# An antibody Fv against a fish chemokine-like domain

A proline sits just beyond a Cys-Ala-Cys motif in the target, a chemokine interleukin-8-like domain-containing protein from teleost fish. Its loop and a nearby strand formed the site for an antibody Fv, made of heavy (HC) and light (LC) variable domains. All structures and effects described here came from computational prediction and assessment of the interface, not from measurement.

Target: MEFTLKSPTFLLAAVICLQLYQAQMGESMHIMLRCACPESNKFIPDALANFTIIEKGAHCPSDEIIVTLQKNNQKVCLSPSERQGQHLLNCWQRINKDESRKAACLRRRRPHKK

Starting Fv: VH: EVQLVESGGGLVKPGGSLKLSCAASGFTFSSYFMSWVRQTPEKRLEWVATITNSGKYKYYPDSVKGRFTISRDNAKNSLYLQMSSLRSEDTAMYYCARGWSQSYLYMGMDYWGQGTSVTVSS VL: EIVLTQSPALMAASPGEKVTITCSVSLSSPNMEIFWYQQKSETSPKPWIYGTSNLASGVPVRFSGSGSGTSYSLTISSMEAEDAATYYCQQSTQLPLTFGGGTKLEIK

In silico complex, binder last:
């Protein structure tokens, strides 16, 4: 019993399907075209309420850190290549990118009665 | 407090040019992304341009790209919009707007000026 | 490009009625946030709601914002005459930044 894998019709169909698949994948990869943080701060002294990590990809060649300030809920871009940003990235990896555990990565200033 | 005052609007013929200005006060101008947003006679709001706090990066929708140039002078607390090759569909009230967030591209606008009117008509 | 469709385009409400204005977005994003603006006749837009659900300074507590995915709303728990205005939603997750077509809210 010969298998149909030698059929020119099956080979042609497989090539066409692969080309259509690749075209669709390429179009999806172009949806996000720009970095969210074209400029960023080396250090943010304000207390942080939250952070978001956007991993590098087709849209932006570097990881991006967007923090939310406690005082006014403003979003501010933090550099991923400086000390403060590196600490956040390392903590994010340490909590296994678990959104529910982000509070463990946020530095807080506690009132101290002394 | 925060003030944004636009100027430079007027009547201009199709194909013409016009430069809008926005004077900012009451905040640290150089720390904010700034935008121009226009409101058409049909009351639709359209984003026109955004410039980063340093002025290094500028963003436009396709409808104005190549015809409009946003710029800023942080020493003078001023924002500008140079418009050229104007079309009838550019007729609108043009607002100077401050970005809600510092240094983040994808944001709303928390202060709007009173606007300056641009009419493009033969 | 993300298209925002507001509904209704025009409505009227009596004092004390609950009002809900809807903003539908054509494409969802994990970090989608909706901003709302109030504009009264012959004035510029004012910030009203930011980050989908946070009231801007000075906004009465009868206003609220909510939503996720492709559907977002602005709600007035009890309509007052001063709430008559046009309301616009805005997405700021992708360029071009885009606005809804507006909902004109009138007092009845």
């Amino acid at each position: 019993m010969e298998f149909t894998l030698k059929s020119p019709t099956f080979l042609l169909a497989a090539v066409i399907c692969l080309q259509l698949y690749q075209a669709q994948m390429g179009e999806s990869m172009h949806i996000m075209l720009r970095c969210a943080c074209p400029e960023s701060n080396k250090f943010i002294p304000d207390a942080l309420a939250n952070f978001t990590i956007i991993e590098k990809g087709a849209h932006c060649p570097s990881d991006e850190i967007i923090v939310t300030l406690q005082k006014n809920n403003q979003k501010v871009c933090l550099s991923p290549s400086e000390r403060q940003g590196q600490h956040l990235l390392n903590c994010w990896q340490r909590i296994n990118k678990d959104e529910s555990r982000k509070a463990a990565c946020l530095r807080r200033r506690r009132p101290h009665k002394k | 407090e925060v003030q944004l005052v636009e100027s430079g609007g007027g009547l201009v013929k199709p194909g013409g040019s016009l430069k809008l200005s926005c004077a900012a006060s009451g905040f640290t101008f150089s720390s904010y992304f700034m935008s121009w947003v226009r409101q058409t006679p049909e009351k639709r709001l359209e984003w026109v341009a955004t410039i980063t706090n340093s002025g290094k990066y500028k963003y436009y929708p396709d409808s104005v790209k190549g015809r409009f140039t946003i710029s800023r002078d942080n020493a003078k607390n001023s924002l500008y919009l140079q418009m050229s090759s104007l079309r009838s569909e550019d007729t609108a009230m043009y607002y100077c707007a401050r970005g809600w967030s510092q240094s983040y591209l994808y944001m709303g606008m928390d202060y709007w000026g009173q606007g300056t009117s641009v009419t493009v008509s033969s | 490009e993300i298209v925002l469709t507001q509904s209704p385009a025009l409505m009227a409400a009596s004092p004390g009625e609950k009002v809900t204005i809807t903003c539908s977005v054509s494409l969802s994003s994990p970090n989608m946030e909706i901003f709302w603006y109030q504009q009264k006749s012959e004035t510029s837009p004012k910030p009203w709601i930011y980050g989908t659900s946070n009231l801007a300074s000075g906004v009465p507590v009868r206003f609220s914002g909510s939503g996720s995915g492709t559907s977002y709303s602005l709600t007035i728990s009890s309509m007052e005459a001063e709430d008559a205005a046009t309301y616009y939603c805005q997405q700021s997750t992708q360029l071009p930044l885009t606005f809804g077509g507006g909902t004109k809210l009138e007092i009845k």

Residues are numbered sequentially along each chain. Each variant was compared with its parent, the best design up to that point.

## CDR-H2 and the surrounding contacts

Initially, HC Phe33, Thr52, Tyr57 and Tyr59 surrounded target Pro38. CDR-H3 reached from target Arg34 and Ala36 to the strand bearing Gln74 and Lys75.

When HC Thr52→Leu was introduced, predicted binding was essentially unchanged. Leucine still packed against target Pro38 and Glu39 but, lacking a hydroxyl, gave up the hydrogen bond to Glu39. The pose shifted: HC Gln102 gained target Val76, while HC Phe33, Ser101 and Ser103 lost contacts. Gains and losses may have balanced, and threonine stayed.

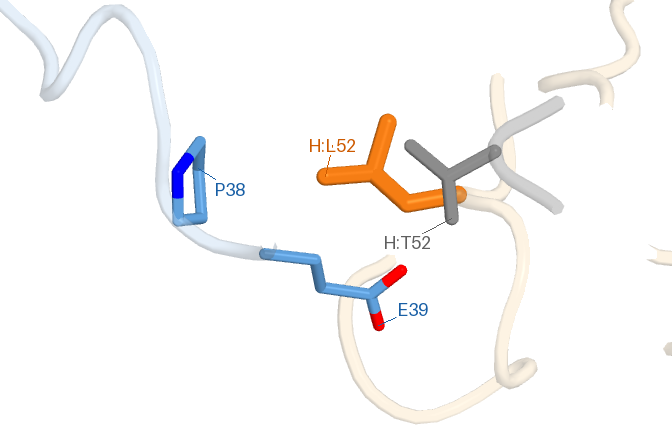
HC Thr52→Leu beside target Pro38 and Glu39, with the old side chain gray, the new one orange and target residues blue. The close-ups each come from a single predicted structure, whose polar contacts are dashed; some don't hold up in repeat predictions, and the text doesn't count them.

Against the parent, HC Ser103→Asp + HC Leu105→Phe + LC Tyr50→Glu lost heavily on predicted affinity. Ser103 had hydrogen-bonded to target Asn41 and the Cys77 backbone, Leu105 had held target Ala36 through packing and a backbone hydrogen bond, and Tyr50 had rested on target Asn73. The variant could not be placed reliably, so neither the added charges nor the added bulk could be singled out.

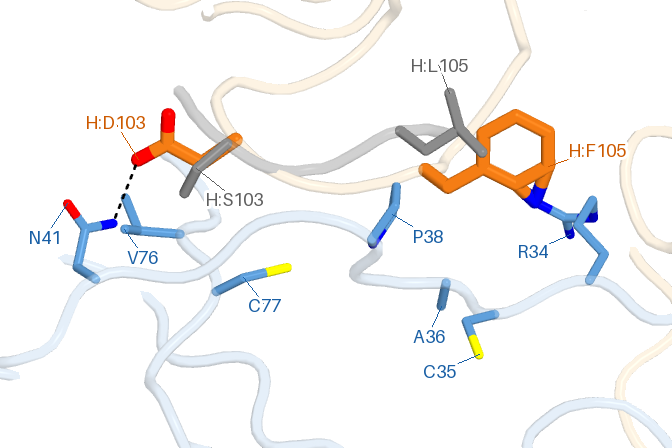
HC Ser103→Asp and Leu105→Phe near target Ala36, Asn41 and Cys77.

LC Glu33→Asp was classed as neutral for predicted affinity. The shorter acid kept the salt bridge to target Lys75, whose flexible side chain could probably accommodate either length. Glutamate was retained.

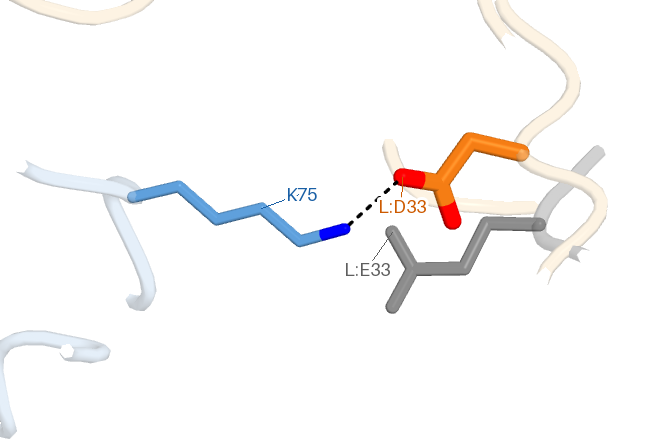
LC Glu33→Asp beside target Lys75.

With HC Ser54→Glu + Leu105→Val + Tyr106→Gln swapped in, the Fv was predicted to bind far more weakly. Ser54 had hydrogen-bonded to target Glu39, and Tyr106 to the target Arg34 backbone, while both Leu105 and Tyr106 had packed on target Ala36. An acid facing Glu39 might have been repelled, but no dependable pose emerged to support this.

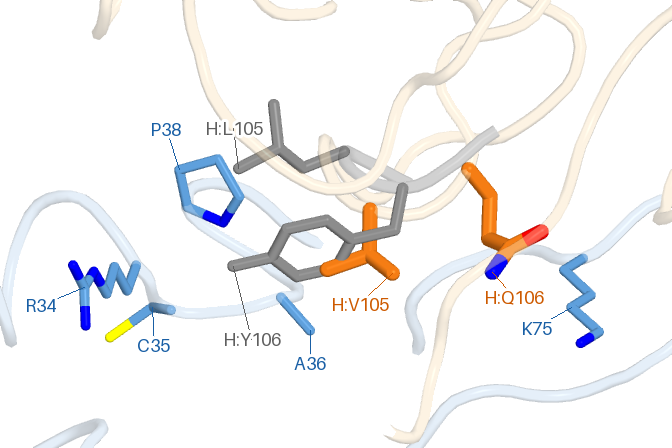
HC Leu105→Val and Tyr106→Gln near target Arg34, Cys35 and Ala36.

Introducing HC Ser54→Arg + Tyr59→Met + Leu105→Val weakened predicted binding. Arginine could in principle have paired with target Glu39, but the variant also removed a ring from target Pro38 and shortened the side chain on Ala36. Its pose was uncertain, leaving the cause unresolved, and the starting design remained the parent.

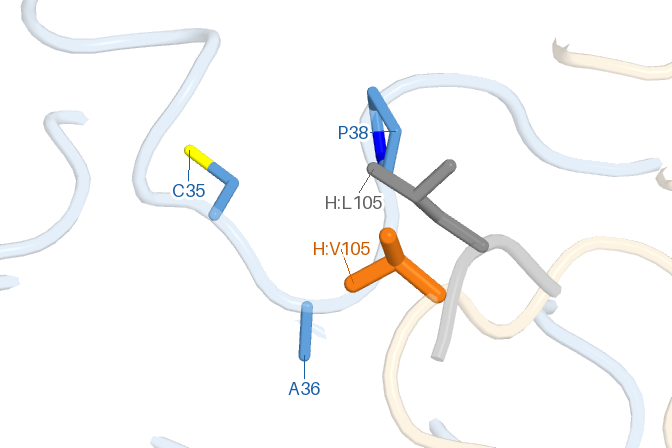
HC Leu105→Val near target Cys35, Ala36 and Pro38.

## CDR-H3 along the target strand

Against the parent, HC Trp100→Lys won by a wide margin on predicted affinity. Tryptophan had packed on target Gln74 and made a backbone hydrogen bond with it. Lysine instead lay against target Asn73 and paired its backbone with that of Lys75.

The pose shifted, bringing HC Ser31 and Tyr32 onto target Gln74 and HC Gln102 onto Val76. HC Ser101 lost its grip on target Lys75, and HC Thr52 its packing on Glu39. With no salt bridge seen for the new lysine, the likely benefit was a slender, flexible side chain that let the loop settle along the strand. This variant became the parent.

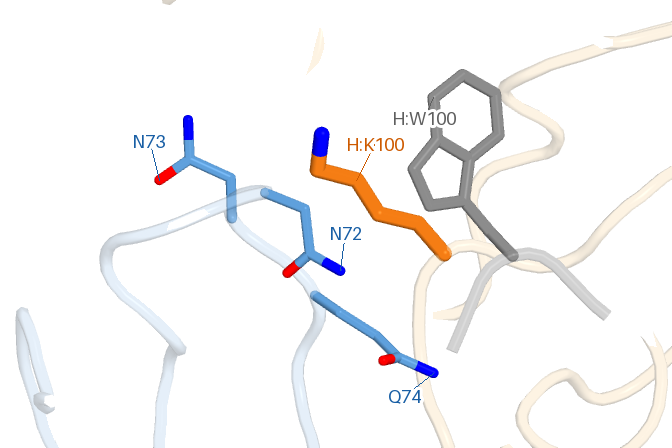
HC Trp100→Lys beside target Asn72, Asn73 and Gln74.

HC Lys100→His + Ser103→Ile was classed as strongly affinity-reducing in the prediction. Histidine made a backbone hydrogen bond to target Gln74, as tryptophan had, and lost the pairing with Lys75. Isoleucine packed on target Ala36, Ile66 and Lys75 in place of serine's hydrogen bond to the Ala36 backbone. The pose moved, and HC Ser31 lost its bond to target Gln74. A ring at position 100 may have hindered strand pairing, though the two swaps were not separated.

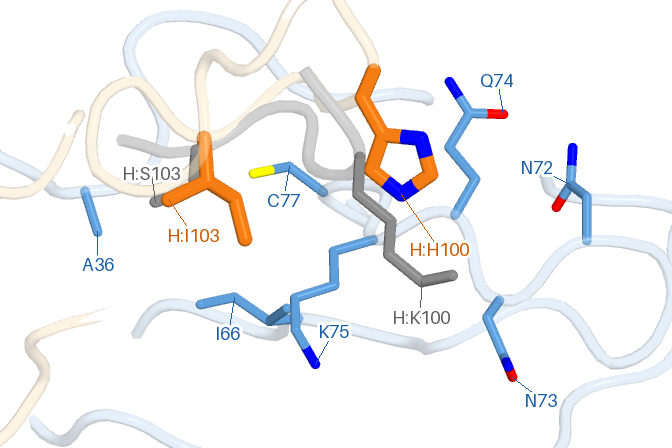
HC Lys100→His and Ser103→Ile near target Ala36, Ile66, Gln74 and Lys75.

Swapping in HC Tyr32→Phe + Tyr57→Leu + Ser103→Asp gave a much weaker predicted binder. The swaps removed the hydroxyl from a tyrosine hydrogen-bonded to target Asn72, took a ring off target Pro38 and Glu39, and put an acid where serine had bonded to the target Ala36 backbone. Any of these could have mattered, and the modelled pose was too uncertain to tell.

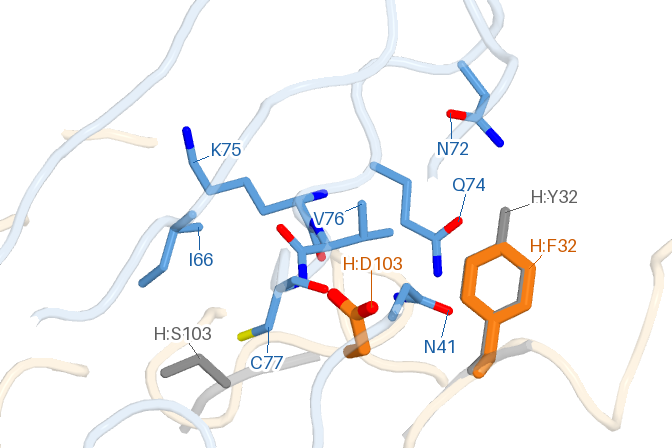
HC Ser103→Asp and Tyr32→Phe, with the variant laid onto the parent's pose, near target Ile66, Asn72, Gln74 and Cys77.

When HC Ser101→Thr + LC Glu33→Leu was introduced, predicted binding weakened. Both original residues had only grazed target Lys75 in this parent. Threonine now packed against it, whereas leucine made no lasting target contact. HC Tyr104 lost its packing on target Ala36, and HC Tyr106 on Ile66 and Lys75. Removing an acid near the lysine, or crowding the loop with a branched residue, might have been responsible. Neither swap was kept.

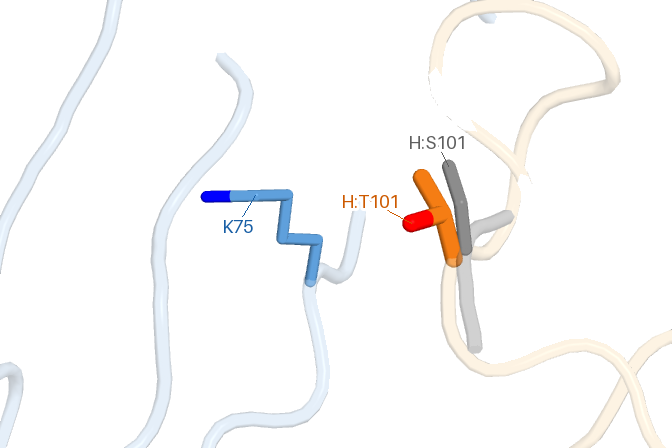
HC Ser101→Thr beside target Lys75, with the parent laid onto the variant's pose.

## Around the Cys-Ala-Cys motif

Against the parent, HC Gly99→Leu + Tyr104→Ile won on predicted affinity. Tyrosine had packed along target Arg34, Cys35 and Ala36 and hydrogen-bonded to the Arg34 backbone. Isoleucine covered Cys35, Ala36 and Pro38 and paired its backbone with Ala36. HC Ser101 also gained packing on target Lys75, and HC Ser103 on Ile66.

A compact hydrophobic residue plausibly suited this nonpolar patch. Position 99 made no steady target contact before or after, but replacing glycine could have restrained the loop, so the credit could not be divided. Both swaps were carried forward.

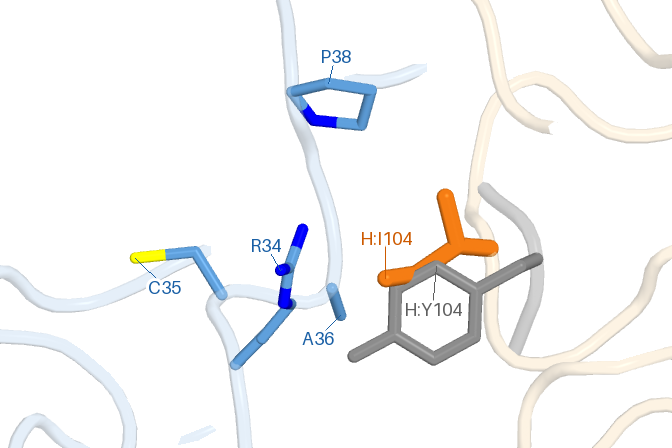
HC Tyr104→Ile against target Arg34, Cys35, Ala36 and Pro38.

LC Asn31→Lys was classed as affinity-neutral in the prediction. Neither residue engaged the target consistently, and the parent was unchanged.

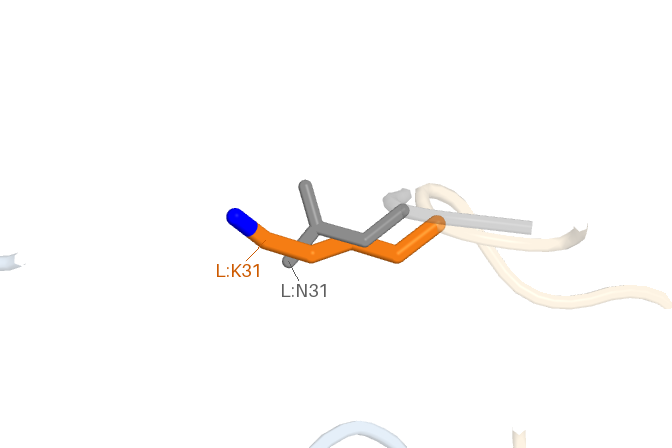
LC Asn31→Lys, with no target residue close enough to be drawn.

With HC Ser103→Asn + HC Gly108→Glu + LC Asn31→Lys swapped in, the Fv became a stronger predicted binder. Asparagine kept the contact with target Ile66 and packed on Ala36, replacing serine's hydrogen bond there. HC Gln102 gained packing on target Cys77, and LC Leu95 on Arg34. Glu108 and Lys31 made no persistent target contact. Because Lys31 alone had been neutral, the HC swaps were the likelier source, through closer packing or altered loop shape. All three entered the parent.

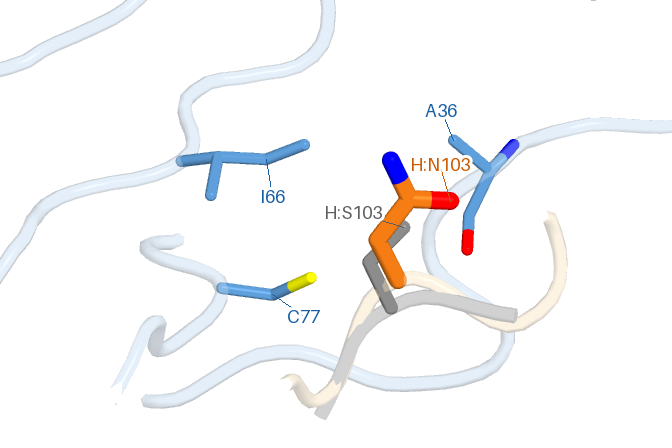
HC Ser103→Asn near target Ala36, Ile66 and Cys77.

## The flanks at target Asn73 and Glu39

When HC Lys100→Trp + LC Met32→Gly was introduced, predicted binding fell sharply. Tryptophan spread over target Asn72, Asn73 and Gln74 and hydrogen-bonded to the Asn73 backbone, but the pairing with Lys75 disappeared. So did hydrogen bonds from HC Tyr32 to target Asn72 and from HC Gln102 to the Cys77 backbone. LC position 32 had no steady target contact in either form, though glycine might have loosened its loop. The loss fitted the earlier results with rings at position 100, and both swaps were dropped.

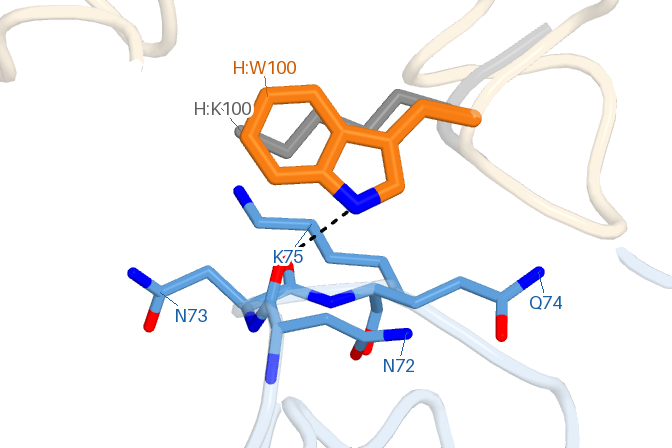
HC Lys100→Trp beside target Asn72, Asn73, Gln74 and Lys75.

Against the parent, HC Tyr57→Thr lost heavily on predicted affinity. Threonine still touched target Pro38 but no longer packed on Glu39. Farther away, HC Lys100 lost its pairing with target Lys75, and HC Gln102 its hold on Cys77. The broad tyrosine ring therefore seemed to steady the whole interface, and it was kept.

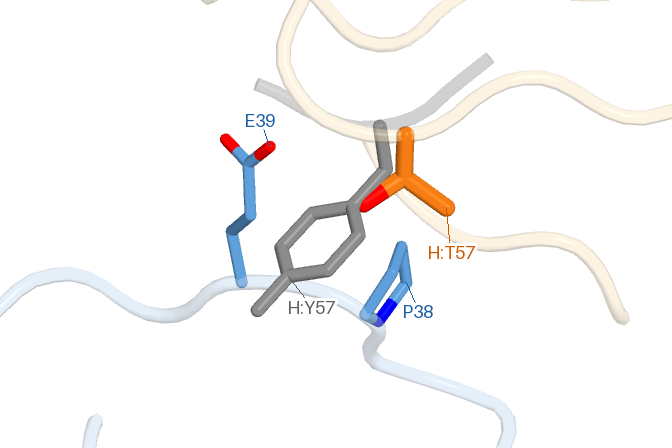
HC Tyr57→Thr beside target Pro38 and Glu39.

## What the target wants

The best design carried HC Gly99→Leu + Trp100→Lys + Ser103→Asn + Tyr104→Ile + Gly108→Glu, together with LC Asn31→Lys. Its interface was modelled with confidence, and its predicted binding far exceeded that of the starting Fv.

Final Fv: VH: EVQLVESGGGLVKPGGSLKLSCAASGFTFSSYFMSWVRQTPEKRLEWVATITNSGKYKYYPDSVKGRFTISRDNAKNSLYLQMSSLRSEDTAMYYCARLKSQNILYMEMDYWGQGTSVTVSS VL: EIVLTQSPALMAASPGEKVTITCSVSLSSPKMEIFWYQQKSETSPKPWIYGTSNLASGVPVRFSGSGSGTSYSLTISSMEAEDAATYYCQQSTQLPLTFGGGTKLEIK

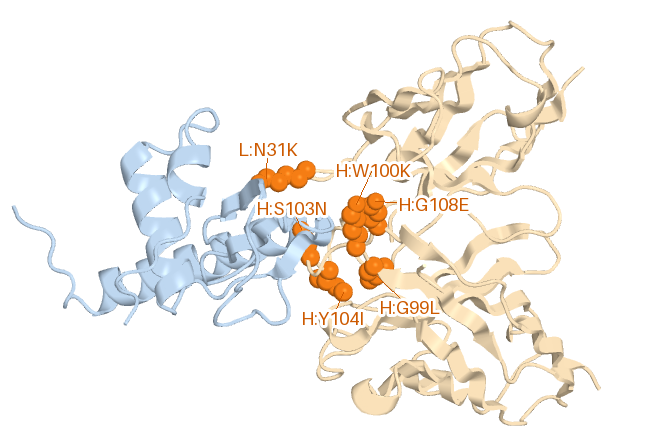
The final complex, with the target pale blue, the Fv pale orange and side chains that differ from the start shown as orange spheres.

The predictions favored a CDR-H3 whose backbone paired with both the target strand and the neighboring loop. Flexible HC Lys100 and polar Gln102 held the strand around target Lys75, while hydrophobic HC Ile104 and Leu105 covered target Ala36. Between them, a small, neutral, polar residue suited HC position 103.

On one flank, the models favored aromatic cover for target Pro38, with the clearest evidence for HC Tyr57, and placed the hydroxyls of HC Thr52 and Ser54 near Glu39. On the other, HC Tyr32 met target Asn72 and Gln74. LC Leu27, Gln94 and Leu95 added contacts at target Ile31 and Arg34.

The clearest things to avoid were tryptophan at HC position 100 and the much smaller threonine at 57. Histidine at 100, aspartate or isoleucine at 103, replacements of HC Ser54 or Leu105, and removal of the acid at LC position 33 were also disfavored, but only in combinations that left their individual costs unknown.